Side-chain changes in a minibinder designed against RpfG

The starting design was a 63-residue, three-helix minibinder modelled against the cyclic di-GMP phosphodiesterase response regulator RpfG from Eubacteriales.

Target sequence: MPGKLTKEEFETMKEHTLIDASMLDKLEHYKDEKMIKIAYQICRWHHERYDGKGYPDGLIGEQIPIAAQVVSVADVYDALVSKRVYKDAYSHEQVMKMILNGECGAFNPLLMEVLVEIQDKIKEEIRYEA

Starting binder sequence: SNRRRFLIAARLHAKYLKKKGKLKYSIKDYIKAAKIFYKYYKKNGKPPSYEEFFEFVKKEFLQ

A model of the two together, with the target as the first chain:
Amino acid sequence: MPGKLTKEEFETMKEHTLIDASMLDKLEHYKDEKMIKIAYQICRWHHERYDGKGYPDGLIGEQIPIAAQVVSVADVYDALVSKRVYKDAYSHEQVMKMILNGECGAFNPLLMEVLVEIQDKIKEEIRYEA
Amino acid sequence: SNRRRFLIAARLHAKYLKKKGKLKYSIKDYIKAAKIFYKYYKKNGKPPSYEEFFEFVKKEFLQ
């Protein structure tokens, strides 16, 4: 079966488990295990898209951790409201329309509702960045 | 900018969890995660395996 451990791999994993347990103890002393999990999820999956056309794993829908989903939306928004070498920045209203029309890839529908609900707060933040 | 991007993400995440009735998430944890994300991507530029990410965190934060 693909992805299952052989006996040899399992015995090696037992040795690595002892090492991993020591590292987990240090992470617990660090007191930010939740933060590290979130950072990993964002790092690996923030290029995933809700329809499975993203990367690296092609995760579909709610298989994508929500932390990664929110960063993918924020990344697109920030990129489009920022001036590019070859393009002027889009207005807040233009970017909202582009995202909601699916022009930036497929995103979680509930997250799109949330984006609409908080958009005034988001728009206010771009006014204060030079 | 990385700062603006992660502030937007944190607001989206908090509101999303509130709609789901799951208000256990700290914006402070999210911003700490953003620091790790920024350092990782500045250095590596591509998605990590779990082992690559754990070794990076060990080198950068647990030495």

Binder helix 1 lay along a hydrophobic surface that included target Val70, Ala74 and Ile118, with its arginines reaching nearby acidic residues. Helices 2 and 3 covered the target helix bearing Met35, Ala39 and Cys43. All structures and outcomes here were computed by a predictive model, and none was measured experimentally. Each step changed the binder and was compared with the baseline, the best design up to that point.

Step 1. Changing phenylalanine 6 to lysine and lysine 32 to glutamate lowered predicted affinity sharply. Phe6 had rested on target Ile42 and Val71, and Lys32 on target Met35; the variant could not be placed reliably. A charge in a hydrophobic site, or an acid near target Asp32, may have been responsible.

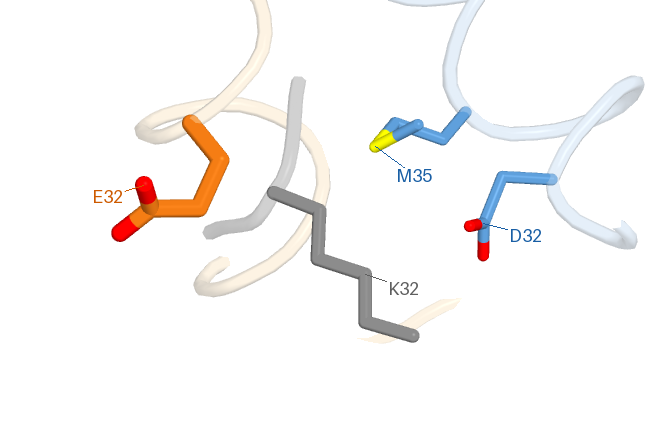
Lysine 32 to glutamate, overlaid on the earlier pose near target Asp32 and Met35, with the old side chain gray, the new one orange and target residues blue. Here and below, any dashes link polar atoms that lie close in one sampled model; the text goes by what most predictions agree on, which may be fewer bonds.

Step 2. With lysine 32 to isoleucine and leucine 62 to valine, predicted affinity fell. No dependable pose emerged. The shorter, branched replacements may have been less able to reach target Met35 from position 32, or target Leu27 and Tyr30 from position 62.

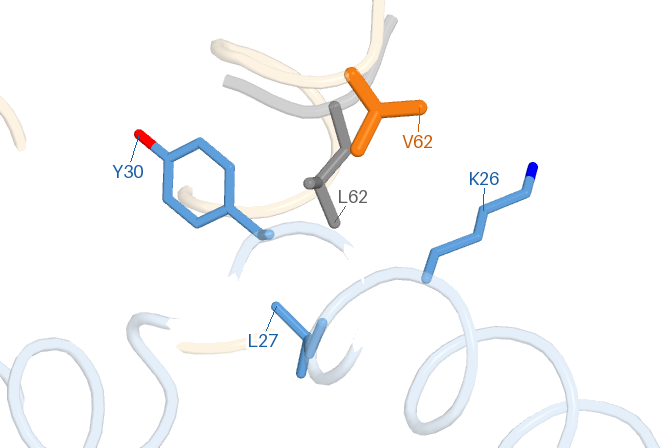
Leucine 62 to valine, overlaid on the earlier pose near target Lys26, Leu27 and Tyr30.

Step 3. Lysine 20 to valine and leucine 62 to serine left predicted affinity about level, so the baseline stayed. Val20 only grazed target Leu110, which binder Lys19 now reached, and Ser62 gave up target Leu27 and Tyr30. This tolerance at position 62 suggested that losing Lys32 had been the costlier part of step 2.

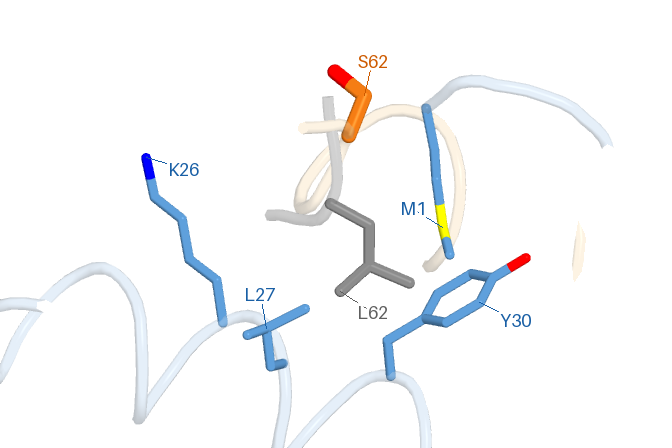
Leucine 62 to serine, with target Lys26, Leu27 and Tyr30.

Step 4. Changing arginine 11 to lysine raised predicted affinity, and the variant became the baseline. Arg11 had formed a salt bridge with target Glu125 but sat close to the positively charged target Lys121. Lys11 kept the bridge without that close approach, which probably eased repulsion. Binder Leu12 also gained contact with target Ile122.

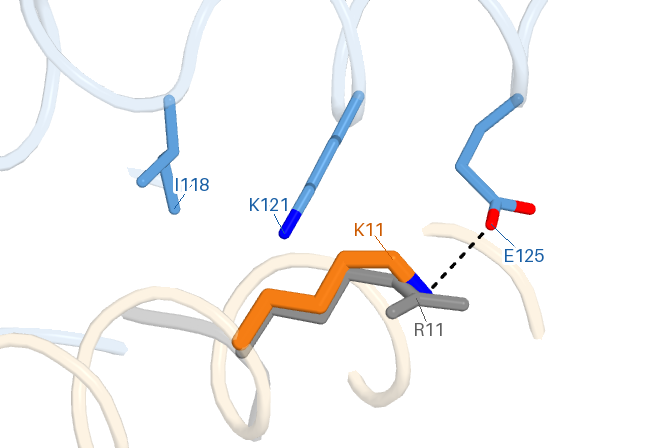
Arginine 11 to lysine, with target Ile118, Lys121 and Glu125.

Step 5. Lysine 11 to glutamate, together with tyrosine 41 to methionine, was expected to hurt. Glu11 paired with target Lys121 instead of Glu125. Met41 still touched target His46 but lost the tyrosine's contact with target Cys43, including a hydrogen bond to its backbone. The new salt bridge did not appear to offset these losses.

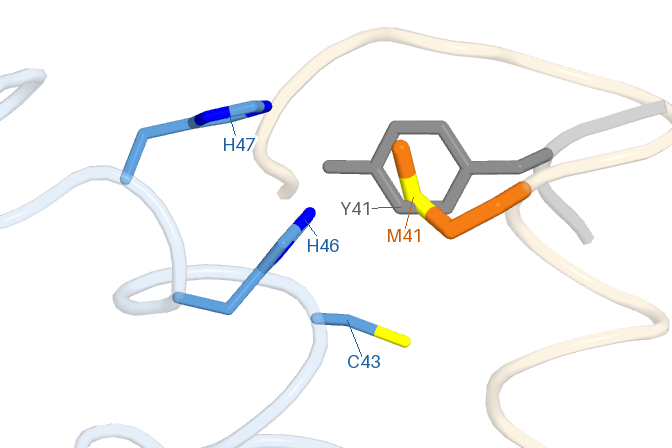
Tyrosine 41 to methionine, with target Cys43, His46 and His47.

Step 6. After arginine 5 to lysine and leucine 62 to lysine, predicted affinity was essentially unchanged, and neither change was kept. Lys5 reproduced the arginine's salt bridge with target Asp75 and its contacts with target Ala74 and Asp78, so either cation seemed adequate. Lys62 lost contact with target Tyr30 at no evident cost.

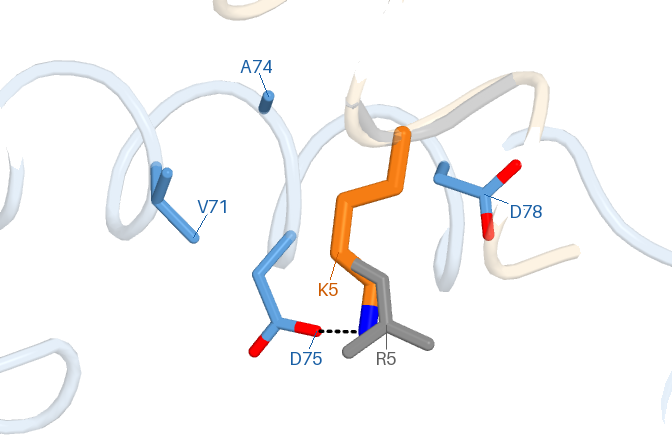
Arginine 5 to lysine, with target Ala74, Asp75 and Asp78.

Step 7. Tyrosine 41 to tryptophan and phenylalanine 53 to isoleucine made little difference to predicted affinity, and the baseline held. Trp41 traded target Cys43 for His47 while staying against His46, so the tyrosine's hydrogen bond appeared dispensable. Ile53 no longer reached target Ala39 but kept a hydrophobic group against target Tyr40 and Cys43.

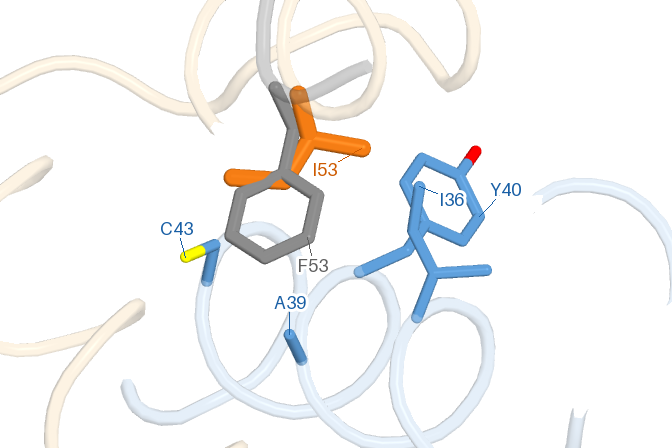
Phenylalanine 53 to isoleucine, with target Ala39, Tyr40 and Cys43.

Step 8. Changing leucine 23 to phenylalanine and alanine 33 to proline was expected to help, and both were carried forward. In the baseline, Ala33 had touched only target Ala39, whereas the proline's nonpolar ring also met target Met35 and Ile38. Binder Arg3 and Lys19 gained salt bridges with target Glu129 and Glu113, respectively. Position 23 had no lasting target contact before or after, making proline the likelier contributor, although it was not tested alone.

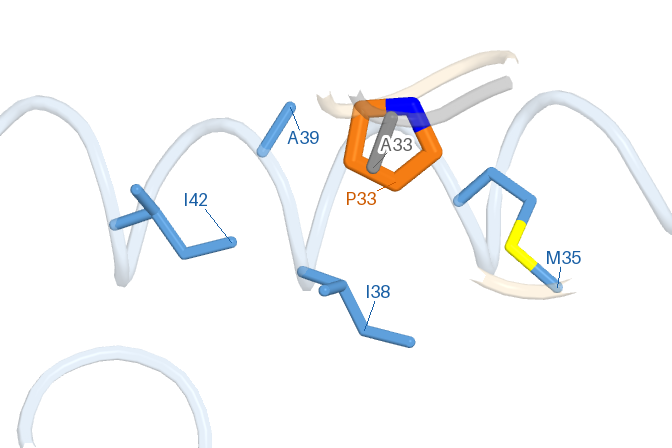
Alanine 33 to proline, with target Met35, Ile38 and Ala39.

Step 9. With leucine 7 to arginine and tyrosine 50 to isoleucine, predicted affinity was much lower. The model found no convincing placement. Leu7 had only brushed target Glu125, while Tyr50 had lain against target Tyr40 and hydrogen-bonded to it through the binder backbone. Losing that aromatic contact was plausibly costly, but the arginine could not be excluded.

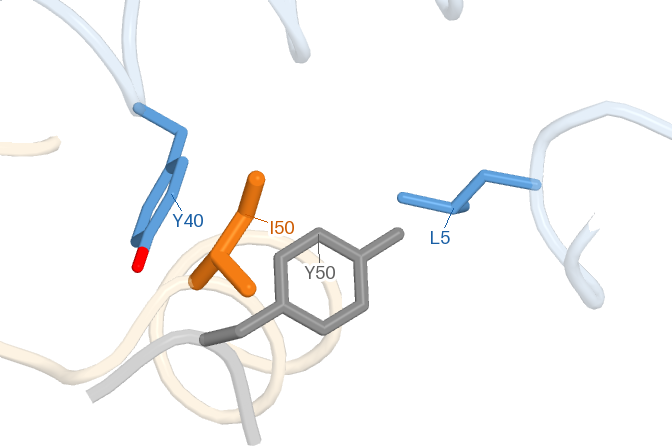
Tyrosine 50 to isoleucine, overlaid on the earlier pose near target Leu5 and Tyr40.

Step 10. When arginine 3 was changed to tyrosine, predicted affinity fell steeply. Arg3 had formed a salt bridge with target Glu129, which a neutral ring could not replace, and the pose became uncertain. This lone change suggested that positive charge mattered at the start of helix 1.

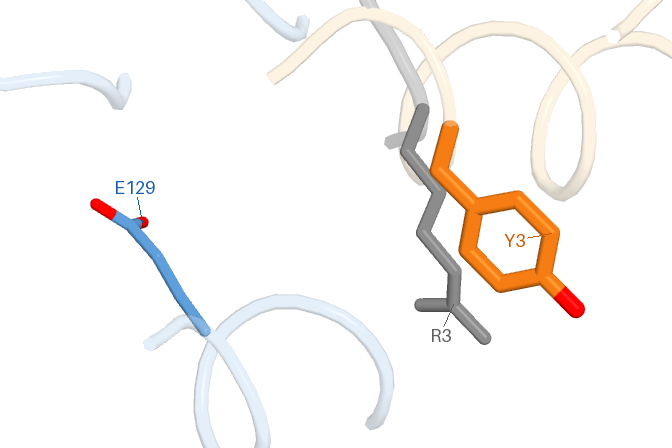
Arginine 3 to tyrosine, with target Glu129.

Step 11. Lysine 15 to asparagine and tyrosine 30 to phenylalanine gave similar predicted affinity and were not retained. Asn15 kept target Ile118 but lost Val114 and the salt bridge with Glu117. Phe30 settled against target Ile42, Ala67 and Val70, which the tyrosine had only skimmed. Closer packing may have balanced the lost charge pair.

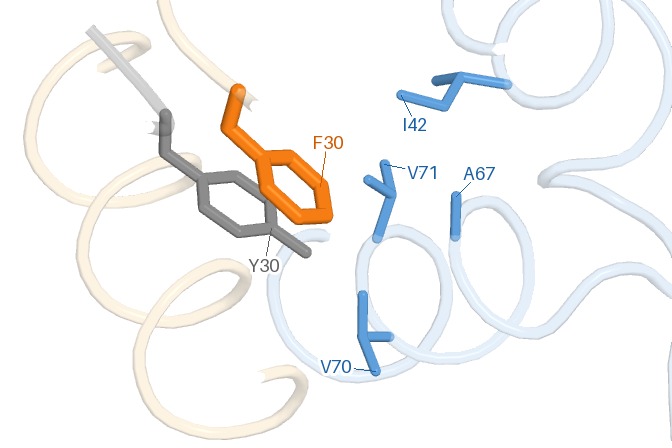
Tyrosine 30 to phenylalanine, with target Ile42, Ala67, Val70 and Val71.

Step 12. Changing lysine 20 to arginine and tyrosine 40 to phenylalanine was expected to hurt greatly. Arg20 stayed against target Leu110 and added a salt bridge with target Glu62, while binder Phe40 lost the tyrosine's contact with target Cys43. These modest differences did not explain so large a drop.

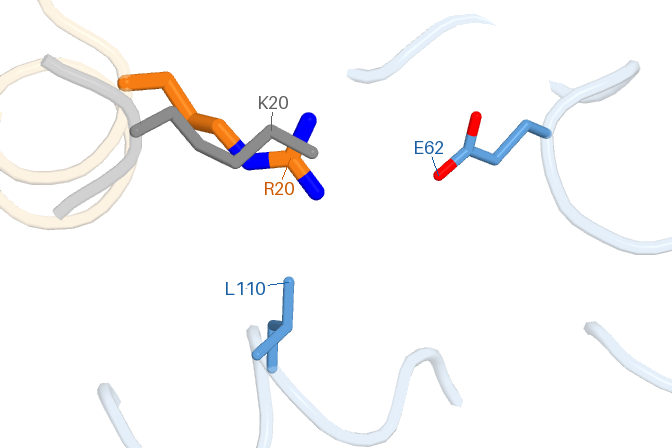
Lysine 20 to arginine, with target Glu62 and Leu110.

Step 13. Arginine 4 to methionine and leucine 62 to isoleucine barely moved predicted affinity, leaving the baseline in place. Met4 gave up a salt bridge with target Asp78 and a hydrogen bond with target Ser82, and only grazed target Glu129. Neither residue at position 62 held a stable contact. Despite its polar partners, Arg4 appeared more replaceable than Arg3.

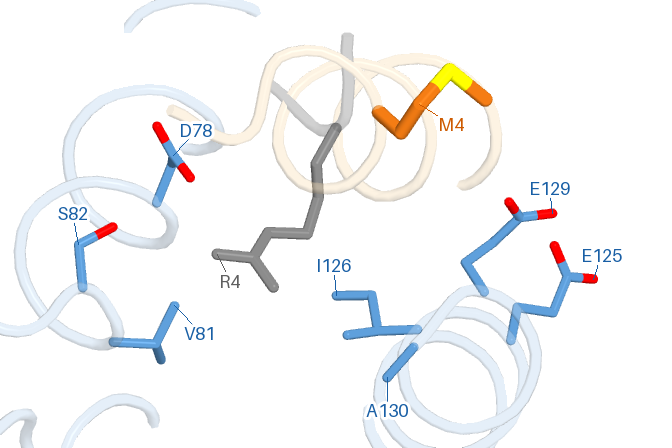
Arginine 4 to methionine, with target Asp78, Ser82, Glu125 and Glu129.

Step 14. With phenylalanine 6 to arginine and leucine 12 to tyrosine, predicted affinity fell substantially. The binder shifted, and Arg6 left target Ile42 and Val71 to pair with target Asp75 and Asp78. Leu12 had filled a pocket lined by target Val70, Val73, Leu111, Leu115, Ile118 and Ile122. Tyr12 kept only Ile118 of these, lying instead by target Lys121 and hydrogen-bonding to Glu125. The new polar contacts seemed a poor exchange for hydrophobic burial.

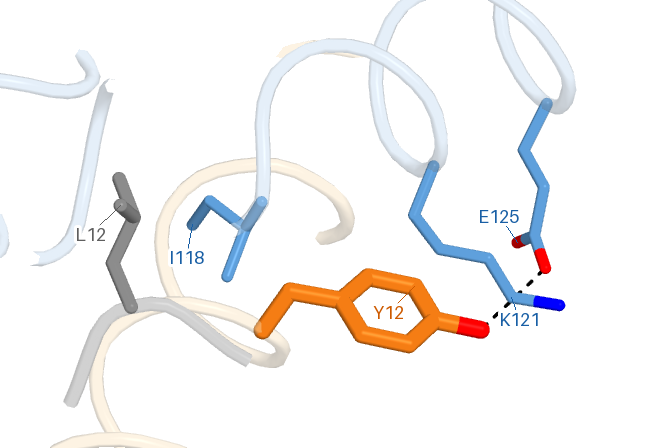
Leucine 12 to tyrosine, with the old binder overlaid on the new pose near target Ile118, Lys121 and Glu125.

Step 15. Changing phenylalanine 53 to tyrosine made predicted affinity far lower. Phe53 had nestled against target Ala39, Tyr40 and Cys43, and the variant had no well-defined pose. Since isoleucine had been tolerated in step 7, the added hydroxyl was probably too polar or too bulky for this site.

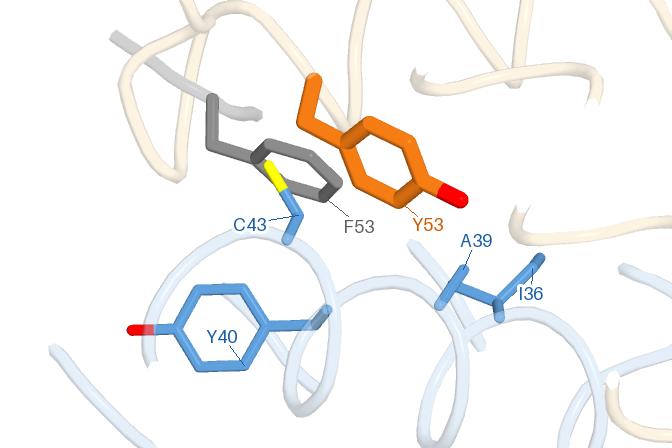
Phenylalanine 53 to tyrosine, with target Ile36, Ala39, Tyr40 and Cys43.

Step 16. Isoleucine 8 to methionine, combined with histidine 13 to arginine, was expected to hurt badly. Ile8 had contacted target Ala74, Tyr77 and Ile122, and His13 target Ile66, Ala67 and Val70. The variant's position was unresolved. A long, charged arginine may have suited that nonpolar surface poorly, though methionine could also have loosened the fit.

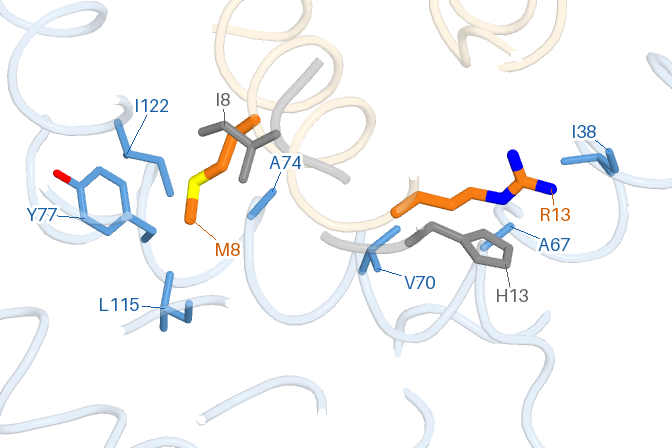
Isoleucine 8 to methionine and histidine 13 to arginine, with target Ala67, Val70, Ala74, Tyr77 and Ile122.

Step 17. After leucine 12 to isoleucine and lysine 15 to phenylalanine, predicted affinity was markedly lower. No trustworthy pose was obtained. Losing the salt bridge from Lys15 to target Glu117 had been tolerated in step 11, so shape seemed the likelier cause: isoleucine's different branching in the Leu12 pocket, or a bulky ring against target Val114 and Ile118.

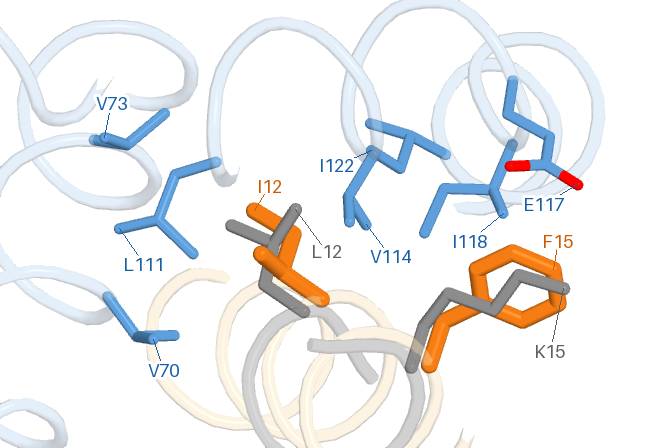
Leucine 12 to isoleucine and lysine 15 to phenylalanine, with target Val70, Val73, Val114, Glu117 and Ile118.

Step 18. Changing leucine 12 to asparagine and tyrosine 41 to leucine caused a large fall in predicted affinity. The binder moved, breaking the salt bridge from Arg3 to target Glu129. Asn12 only skimmed target Ile118 and Ile122, and Leu41 lost target Cys43 and His46. A polar amide was probably ill suited to the hydrophobic pocket, although the loss at position 41 may have contributed.

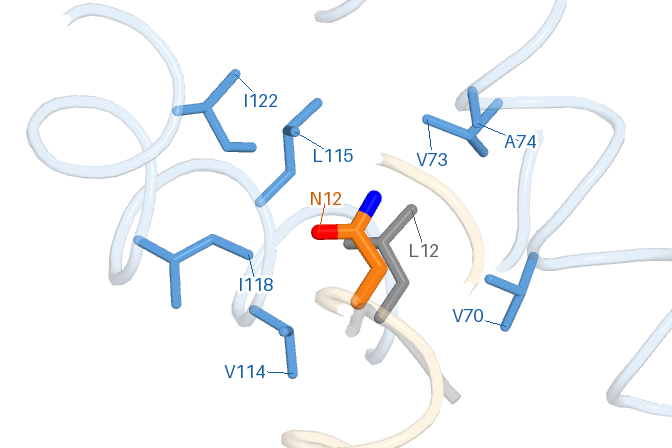
Leucine 12 to asparagine, with target Val70, Val73, Leu115, Ile118 and Ile122.

Step 19. With alanine 9 to valine and phenylalanine 54 to isoleucine, predicted affinity rose, and both changes were kept. Val9 met target Ala74, where the alanine had touched target Val70 and Val71. Binder Arg5 gained a salt bridge with target Asp78, and binder Tyr25 reached target Lys34 and Ile38. Position 54 had no persistent target contact before or after. Valine may have reseated helix 1 favorably, but its effect was not isolated.

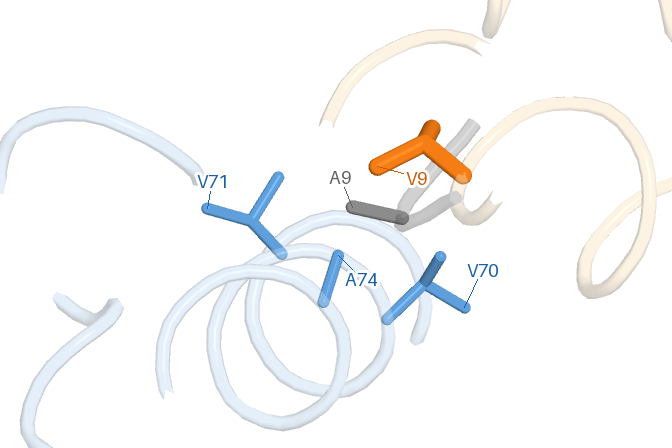
Alanine 9 to valine, with target Val70, Val71 and Ala74.

This variant was the best design overall. It carried Val9, Lys11, Phe23, Pro33 and Ile54, its interface was modelled with confidence, and its predicted affinity was far higher than that of the starting design.

Final binder sequence: SNRRRFLIVAKLHAKYLKKKGKFKYSIKDYIKPAKIFYKYYKKNGKPPSYEEFIEFVKKEFLQ

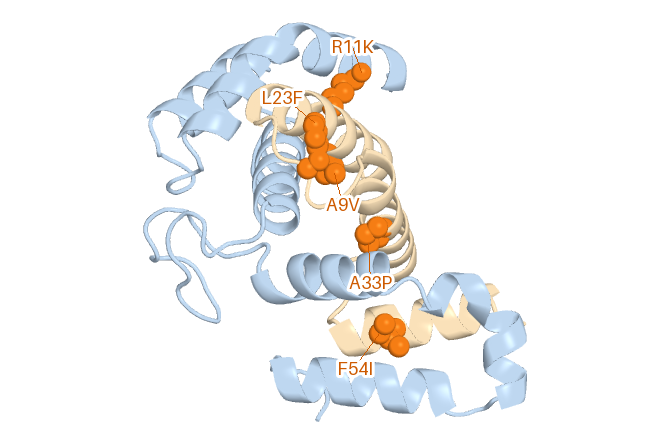
The final complex, with the target pale blue, the binder pale orange and side chains differing from the start as orange spheres.

Overall, the predictions favored closely fitted nonpolar side chains on the target's helices. In binder helix 1, these were Val9 against target Ala74 and Leu12 against target Ile118, with His13 beside target Val70. In helices 2 and 3, Pro33 covered target Met35, Ile38 and Ala39, Phe37 lay across target Ile42, Cys43, His46 and Val71, Tyr50 met target Tyr40, and Phe53 met target Ala39 and Cys43. Phe37 was never varied, so its role was inferred from contacts alone.

Around this core, the predictions favored positive charge at binder positions 3 and 5, near target Glu129 and Asp78, and lysine over arginine at position 11. Positions 4 and 62 appeared tolerant. The clearest things to avoid were tyrosine in place of Arg3 or Phe53. Paired changes also argued, less directly, against replacing Leu12 or Lys32, putting a charge at position 6, and trading hydrophobic contacts for new salt bridges.